# Side-chain swaps in a minibinder against a Mycoplasmopsis phospholipid-binding protein

The target is a phospholipid-binding protein from Mycoplasmopsis meleagridis, or possibly one domain of it.

Target sequence: MKITNYDYEITSNCFYEENSHTFLKNSAINTKGERFISFDLKWTKIKDAKSYALVLIDYEASRVIGQAFVHWIVANIKQNYLELGANINNKNIIQGLNSTVEGASDNRKGTIIECVPGGFKNNADKAADFFPPMPPDDRHLYTVKIYALDIEKINLENGYHLSELYEEMHNHIITEFETHFWFNPEGDK

Starting minibinder: MSEAQRRRILEAILPALRRMLRWYRRFLRKVKERNGGGELTNSQRLTAEFFEDQIESYQEEYDEYSR

This is the structural model for those sequences.
């Protein structure tokens, strides 16, 4: 059992600890058919929360592509957890567009950003999904953000933008909290 | 659209596509050199496959604009 001085905790069976740092296991990067399988997450249950939202983001991507990379956007989470493969199998959640969506790349033409590497070639159906850590240069520190909401349902369809989620969450956030984990492309230590 | 206008547009797009291909090829080389050139882990293999897919997509786009 892990006890912390903080009010909130976010954990995964796919995390491991090394030298007081949390890492995502390389084995967590896996596929089912053409889709990546999302890793499991569990967090502190918030007493009055009627639903949760989750954002997985890589701020270190800014040194690679000039901006943060959003890996996963999830809303309408009923429990204080997401099961392994929730991106594929959870019928209650709605998923927003991760940063692989092609439209973002097209908006960069004629700017300095066009010179930055990016895999922004997915259509909306593929981008309304989980995209795993794949740092191209070195290990990156990823952020998982949890929003506990006082509403039962966000009225959006799969393929929403992160901004639309924030608009729907405005004035409905009971609390928000986050954790960080490293992913090392060289392999587990 | 005139031939001169088309040429100016292509001269802007083609260098950007070449830069993207150069970056993804560099990233792919780095992944393939991991583990001292030995067997890649499953996650490294999936990463390499993703970069290969991006290279193919950008190369196809480059070839299309170059016609």
């Amino acid at each position: 059992m892990k006890i912390t001085n903080y009010d909130y905790e976010i954990t995964s069976n796919c995390f491991y600890e090394e030298n007081s740092h949390t890492f995502l296991k390389n084995s967590a990067i896996n596929t089912k058919g053409e889709r990546f399988i999302s890793f499991d997450l569990k967090w502190t249950k918030i007493k009055d929360a009627k639903s949760y939202a989750l954002v997985l983001i890589d701020y270190e991507a800014s040194r690679v592509i000039g901006q943060a990379f959003v890996h996963w956007i999830v809303a309408n989470i009923k429990q204080n957890y997401l099961e392994l493969g929730a991106n594929i199998n959870n019928k209650n959640i709605i998923q927003g567009l991760n940063s692989t969506v092609e439209g973002a790349s097209d908006n960069r033409k004629g700017t300095i950003i066009e010179c930055v590497p990016g895999g922004f070639k997915n259509n909306a159906d593929k981008a309304a999904d989980f995209f795993p850590p794949m740092p191209p240069d070195d290990r990156h520190l990823y952020t998982v953000k949890i929003y506990a909401l006082d509403i039962e349902k966000i009225n959006l369809e799969n393929g929403y933008h992160l901004s639309e989620l924030y608009e729907e969450m405005h004035n409905h956030i009971i609390t928000e909290f986050e954790t960080h984990f490293w992913f090392n492309p060289e392999g587990d230590k | 659209m005139s031939e001169a206008q088309r040429r100016r547009i292509l001269e802007a797009i083609l260098p950007a596509l070449r830069r993207m291909l150069r970056w993804y090829r560099r990233f792919l080389r780095k992944v393939k050199e991991r583990n001292g050139g030995g067997e890649l882990t499953n996650s490294q293999r999936l990463t390499a496959e993703f970069f290969e897919d991006q290279i193919e997509s950008y190369q196809e786009e480059y070839d299309e604009y170059s016609r």

All structures and binding effects described here are computed, and none has been measured.

## The binder's first helix and connecting loop

Round 1 tests K30Y against the reference, the best design so far, which is initially the starting binder. Once the swap is introduced, the predicted interaction weakens. An aromatic ring replaces a positive charge in helix 1, but neither design can be placed reliably on the target, so contacts offer no explanation.

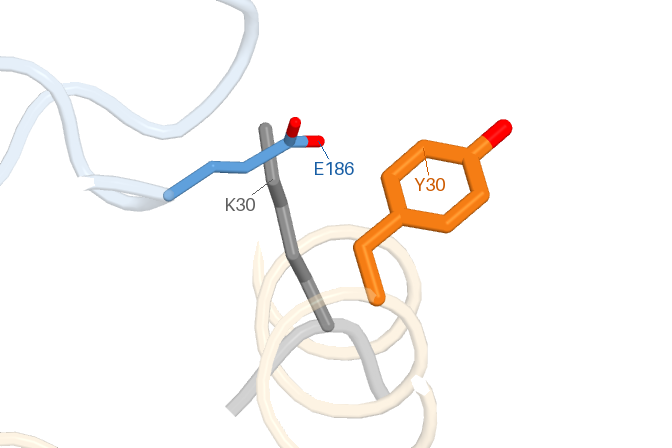
K30Y and target E186, with the old binder overlaid on the new pose; close-ups show old side chains in gray, new ones in orange and target residues in blue. Here and below, any dashes link polar atoms that lie close in one sampled model; the text goes by what most predictions agree on, which may be fewer bonds.

In round 2, the computed binding outcome for M20Y+F27E is a loss. Helix 1 trades two nonpolar side chains for a tyrosine and an acid. The binder's placement remains uncertain, and neither swap can be singled out.

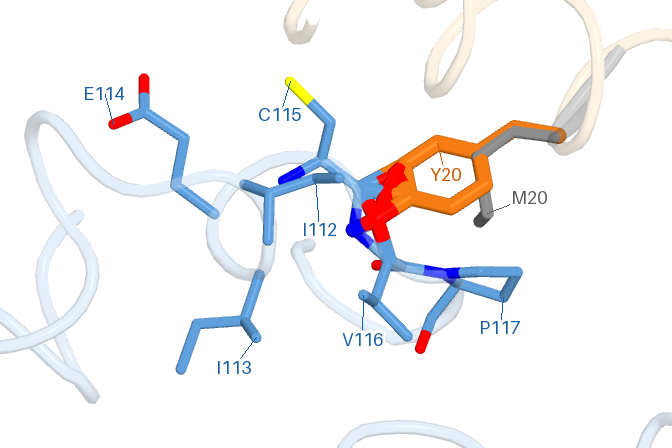
M20Y with target residues I112 to P117, the old binder overlaid on the new pose.

Round 3's K30L+R34W variant is predicted to bind less avidly than the reference. Hydrophobic groups replace positive charges in helix 1 and the following loop, again without a dependable binding mode. The starting design stays.

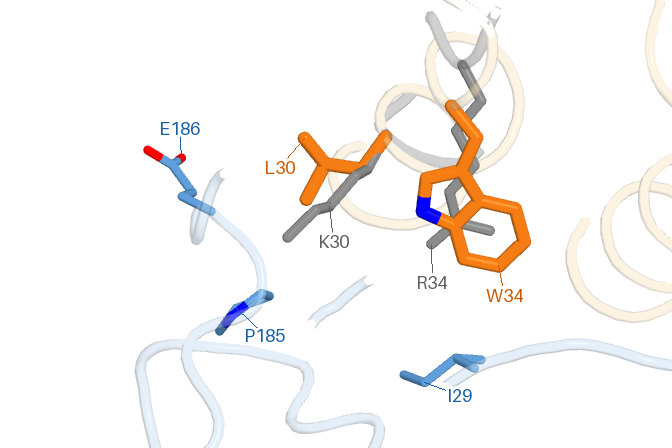
K30L+R34W with target I29, P185 and E186, the old binder overlaid on the new pose.

## The faces of the two helices

In round 4, Y24F+S57L is predicted to gain affinity. The binder now settles into a defined position, with F24 in helix 1 against target F120 and L57 in helix 2 against target K121. Both swaps remove a hydroxyl, plausibly suiting an aromatic ring and the hydrocarbon stem of a lysine. Their separate effects are unknown, and the pair becomes the reference.

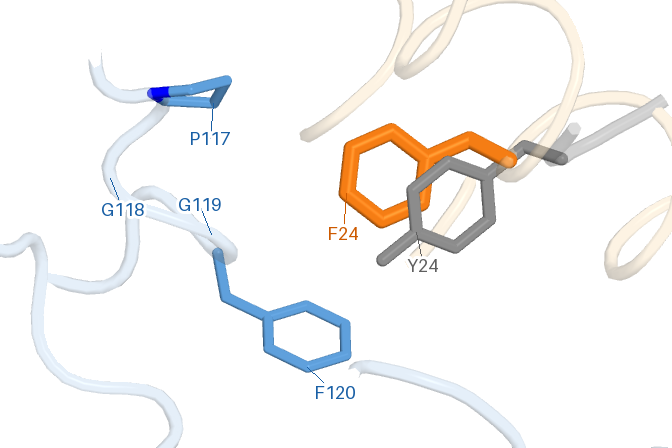
Y24F with target P117, G118, G119 and F120.

In round 5, M20N+Y58F is expected to raise affinity greatly. M20 rests on target P117 and G119, whereas N20 hydrogen-bonds to the backbone of target G118. In helix 2, F58 gives up tyrosine's hydrogen bond to the target's G119 backbone, keeps K121 and adds F120.

The binder also shifts. Its W23 reaches target G118, its F27 meets V64, and its R34 bonds to the P135 backbone. Meanwhile, binder A12 and I13 leave target C115, and binder K30 releases the P136 backbone. A small amide may suit the exposed backbone of a glycine-rich loop, but the credit could lie with either swap or the repositioning. Both swaps carry forward.

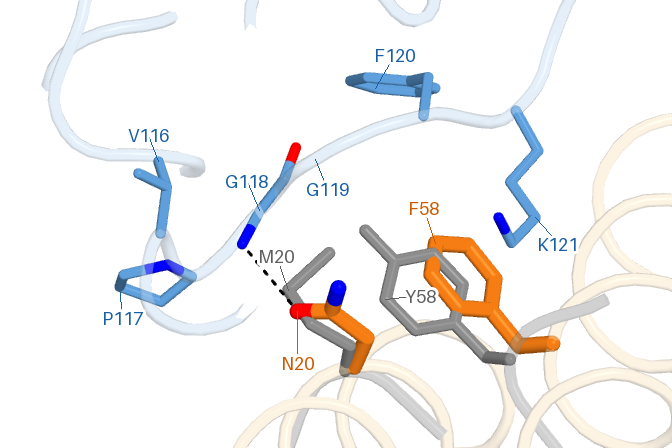
M20N+Y58F with target residues V116 to K121.

## The connecting loop and the second helix

Engineered into the reference in round 6, R34W sharply loosens predicted binding. Binder R34 hydrogen-bonds to the backbone of target P135 and P136 and lies against P185 and E186. Tryptophan keeps only P185. The binder moves, its Q44 losing a bond to the target's P185 backbone and its L46 leaving I29. Arginine's long reach and several hydrogen-bond donors probably help secure this end of the interface.

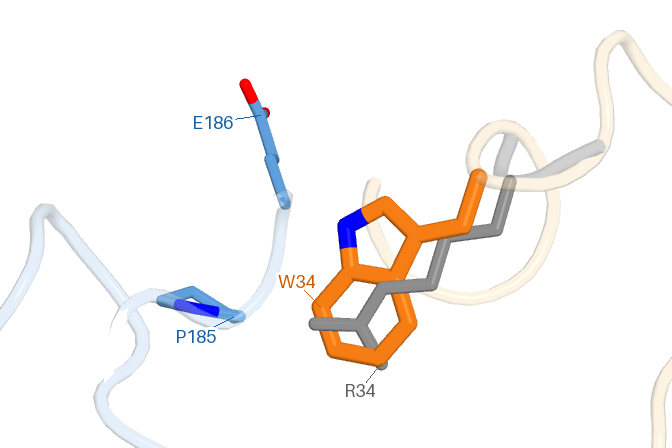
R34W with target P185 and E186, the old binder overlaid on the new pose.

Once L46M+L57F is introduced in round 7, the modelled interaction weakens severely. In the reference, L46 nestles against target I29, N30 and T31, and L57 against K121. The variant has no trustworthy placement. Both replacements are still hydrophobic, so shape may matter at one or both sites.

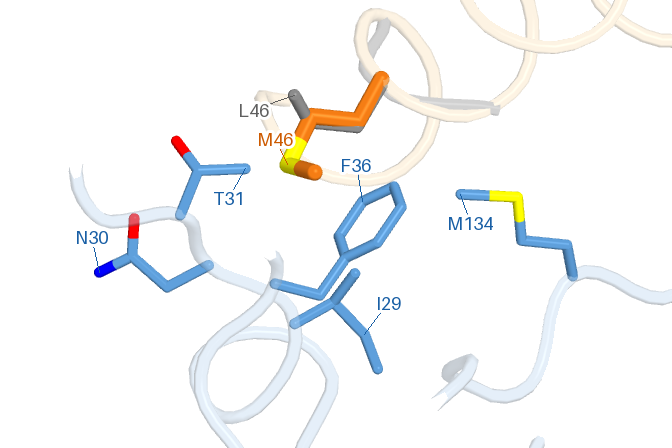
L46M with target I29, N30, T31, F36 and M134, the variant overlaid on the earlier pose.

## Along the first helix and its neighbors

In round 8, the predicted binding outcome for A12F is a wash. Binder A12 only grazes target C115, and the larger ring finds no lasting partner, although binder F27 picks up target I65. Position 12 seems too peripheral to reward this extra bulk, and alanine stays.

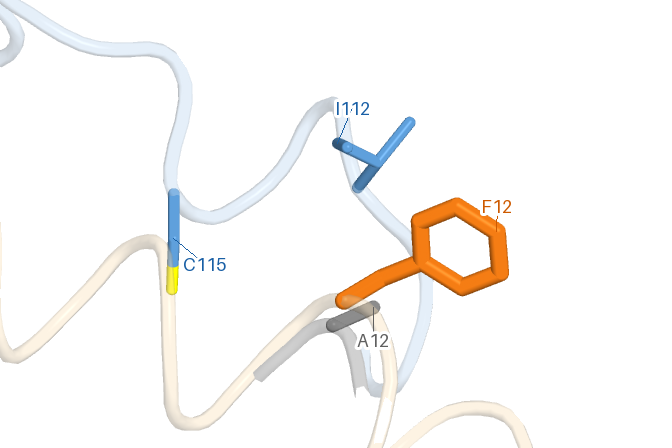
A12F with target I112 and C115.

Round 9's F27M variant is expected to bind less avidly than the reference. Binder F27 spans target V64 and P136, while methionine retains only P136. Binder W23 takes up V64, and binder A16 loses C115. A broad, rigid ring apparently fills this nonpolar space better than a flexible chain.

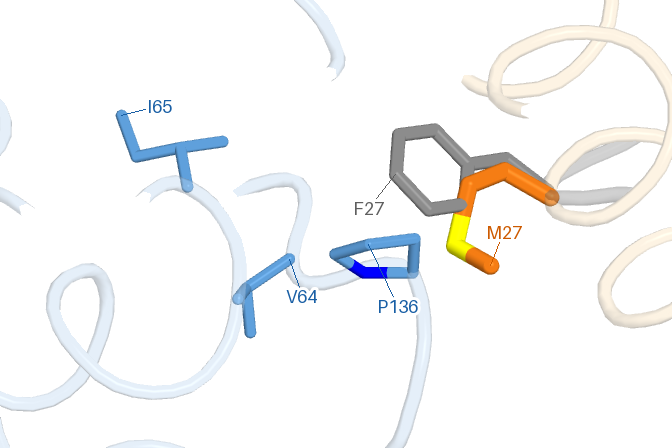
F27M with target V64, I65 and P136.

In round 10, F27L+F50L is predicted to lose much affinity. Binder L27 also keeps target P136 but misses V64. In helix 2, L50 touches the same target residues as F50, namely F120, F131 and M134, though with a smaller surface. Binder F51 loses target P136, and binder F58 loses F120. Shrinking both rings may leave the interface underfilled, but this round cannot divide the cost between them.

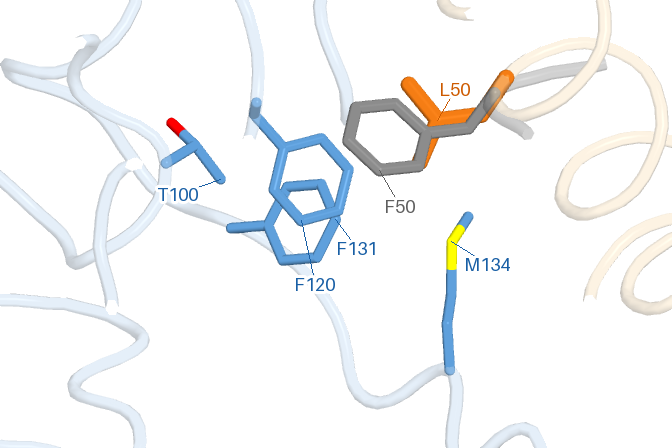
F50L with target T100, F120, F131 and M134.

In round 11, F27M+L57F is expected to lower affinity steeply. M27 again misses target V64. F57 still touches target K121, but binder F58 loses that lysine and binder E61 loses its salt bridge to it. Since F27M alone costs less, L57F appears to add to the damage, perhaps by crowding its neighbors away from K121.

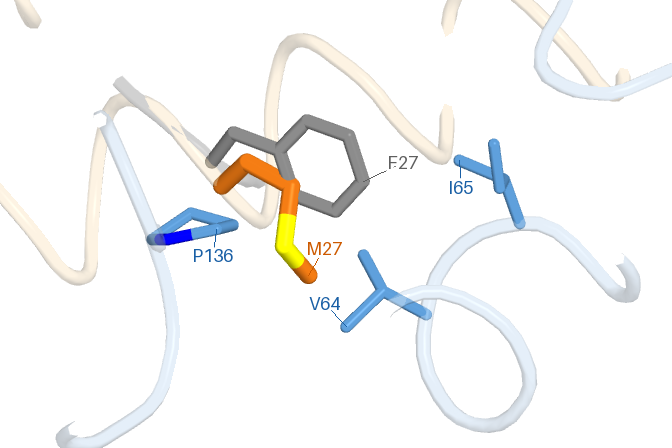
F27M with target V64, I65 and P136.

Engineered into the reference in round 12, F24I+T47M greatly loosens computed binding. I24 abandons target F120 and merely brushes P136. In helix 2, M47 keeps threonine's partner, target M134, and extends to F183 and P185. The binder shifts, however, and its N20 no longer bonds to the target's G118 backbone. Either the missing ring or the longer side chain could be responsible, and the added contacts do not compensate.

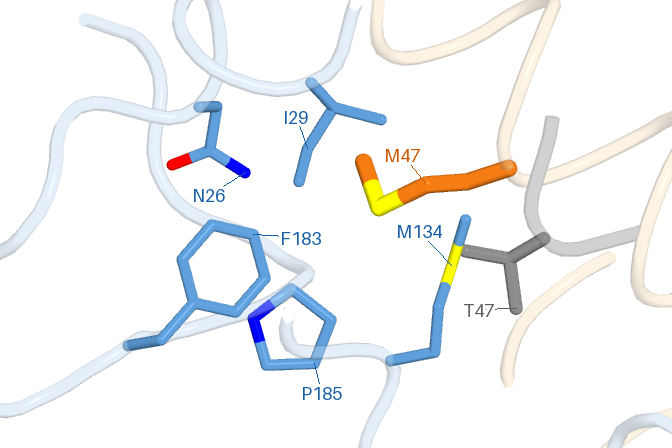
T47M with target N26, I29, M134, F183 and P185.

Once W23M is introduced in round 13, the predicted interaction strengthens. Binder W23 touches target I65, P117 and G118, and methionine keeps all but P117. Binder N20 gains a hydrogen bond to the target's V116 backbone, and binder F27 reaches I65. The slimmer side chain may let its neighbors settle closer. This variant becomes the reference.

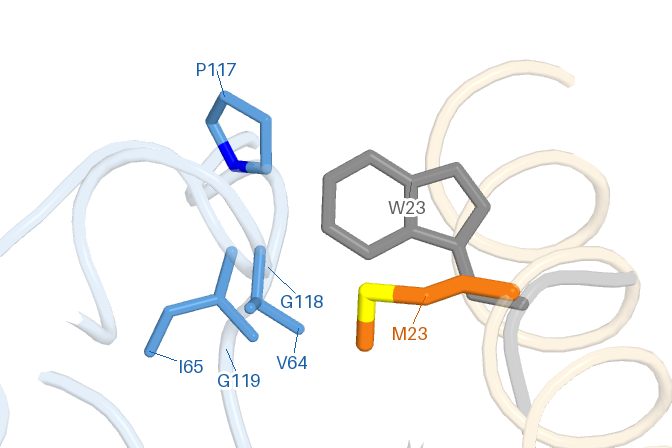
W23M with target V64, I65, P117, G118 and G119.

In round 14, the computed binding outcome for F27L is a loss. Leucine holds target V64 and P136 but falls short of I65. Binder R34 also exchanges its bonds to the target's P135 and P136 backbone for a bond to the D137 backbone and a salt bridge with E186. As with methionine, the likely problem is that an aliphatic side chain covers less of this patch than phenylalanine.

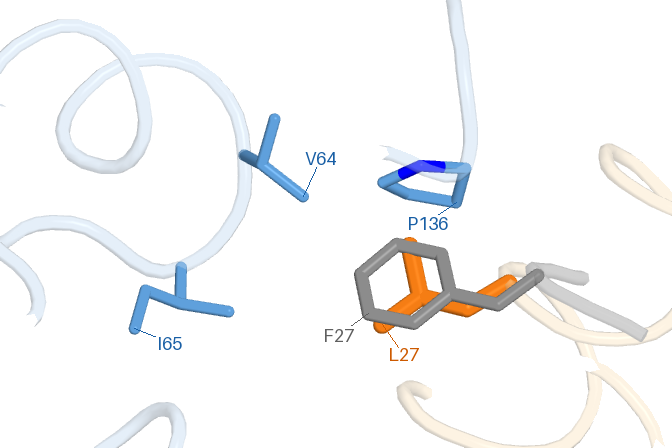
F27L with target V64, I65 and P136.

## Along the second helix

Round 15's E61D variant is predicted to bind about as well as the reference. Binder E61 forms a salt bridge with target K121 but sits near the like-charged target E102. The shorter aspartate keeps the bridge and avoids E102, while binder R34 turns from target P135 toward D137 and E186. Relieving the apparent repulsion brings no clear benefit, so glutamate stays.

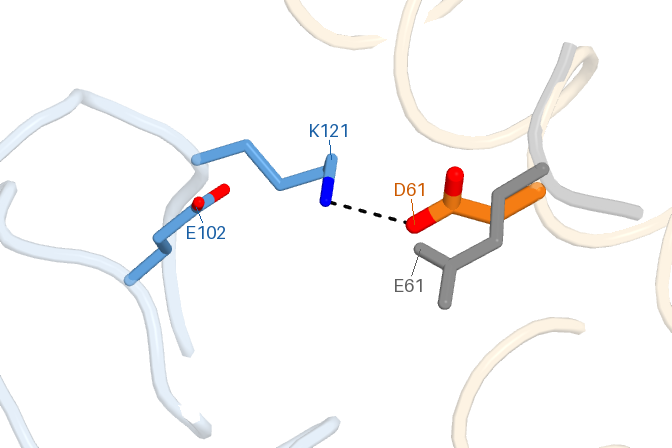
E61D with target E102 and K121.

In round 16, Q44M+L46Y is predicted to lose a great deal of affinity. Binder Q44 hydrogen-bonds to the backbone of target P185, which a methionine side chain cannot do. Tyrosine is bulky for leucine's place against target I29, N30 and T31. The variant can no longer be positioned reliably, and either swap could be the cause.

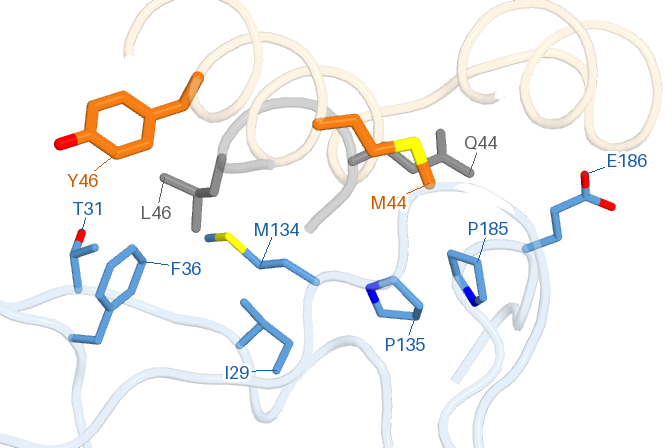
Q44M+L46Y with target I29, T31, F36, M134, P135, P185 and E186, the variant overlaid on the earlier pose.

In round 17, F27L+L46Q is expected to lower affinity substantially. L27 again misses target I65, and Q46 leaves target I29, N30 and T31 for F36. Binder N20 also loses its bond to the target's V116 backbone. The drop exceeds that of F27L alone, suggesting that a polar amide is a poor substitute for L46.

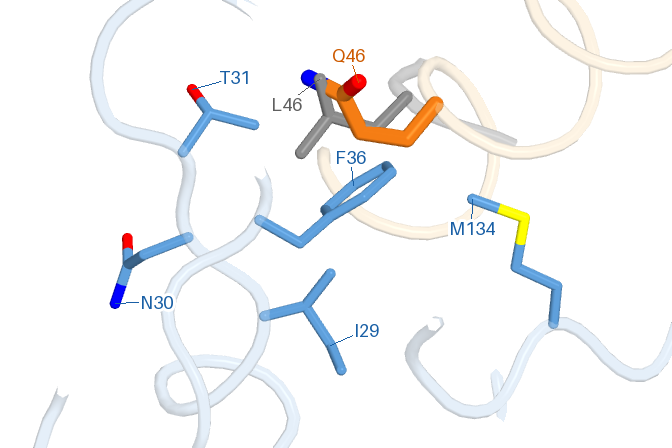
L46Q with target I29, N30, T31, F36 and M134.

## The whole interface

The best design is the round 13 variant, carrying M20N+W23M+Y24F+S57L+Y58F. It is predicted to bind far better than the starting binder, with a confidently modelled interface.

Final minibinder: MSEAQRRRILEAILPALRRNLRMFRRFLRKVKERNGGGELTNSQRLTAEFFEDQIELFQEEYDEYSR

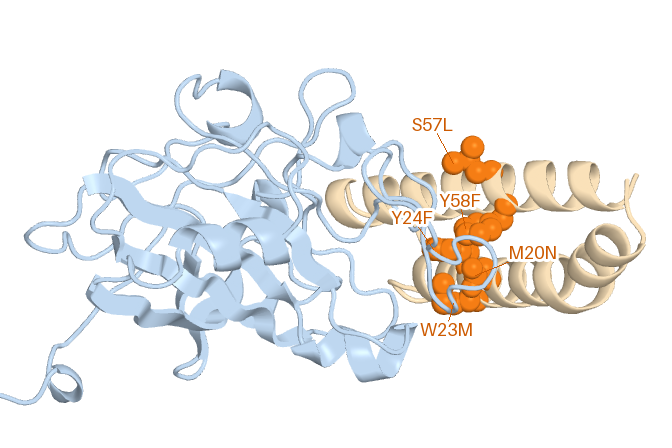
The final complex, with the target in pale blue, the binder in pale orange and side chains that differ from the start as orange spheres.

The predictions favor a nonpolar binder face with closely fitted side chains. Binder F24, F50 and F58 gather around target F120, though each is changed only alongside another swap. Phenylalanine is preferred at binder position 27, covering target V64, I65 and P136, while methionine does better than tryptophan at 23. Leucine appears to suit binder position 46, against target I29 to T31, and position 57, against K121.

The favored design also supplies hydrogen bonds to exposed target backbone: binder N20 to V116 and G118, R34 to P135 and P136, and Q44 to P185. Either acid serves at binder position 61, opposite target K121.

The predictions argue against shrinking binder F27 or replacing R34 with tryptophan. Less directly, they discourage a ring at 57 or glutamine at 46, and they show no reward for a bulky ring at 12.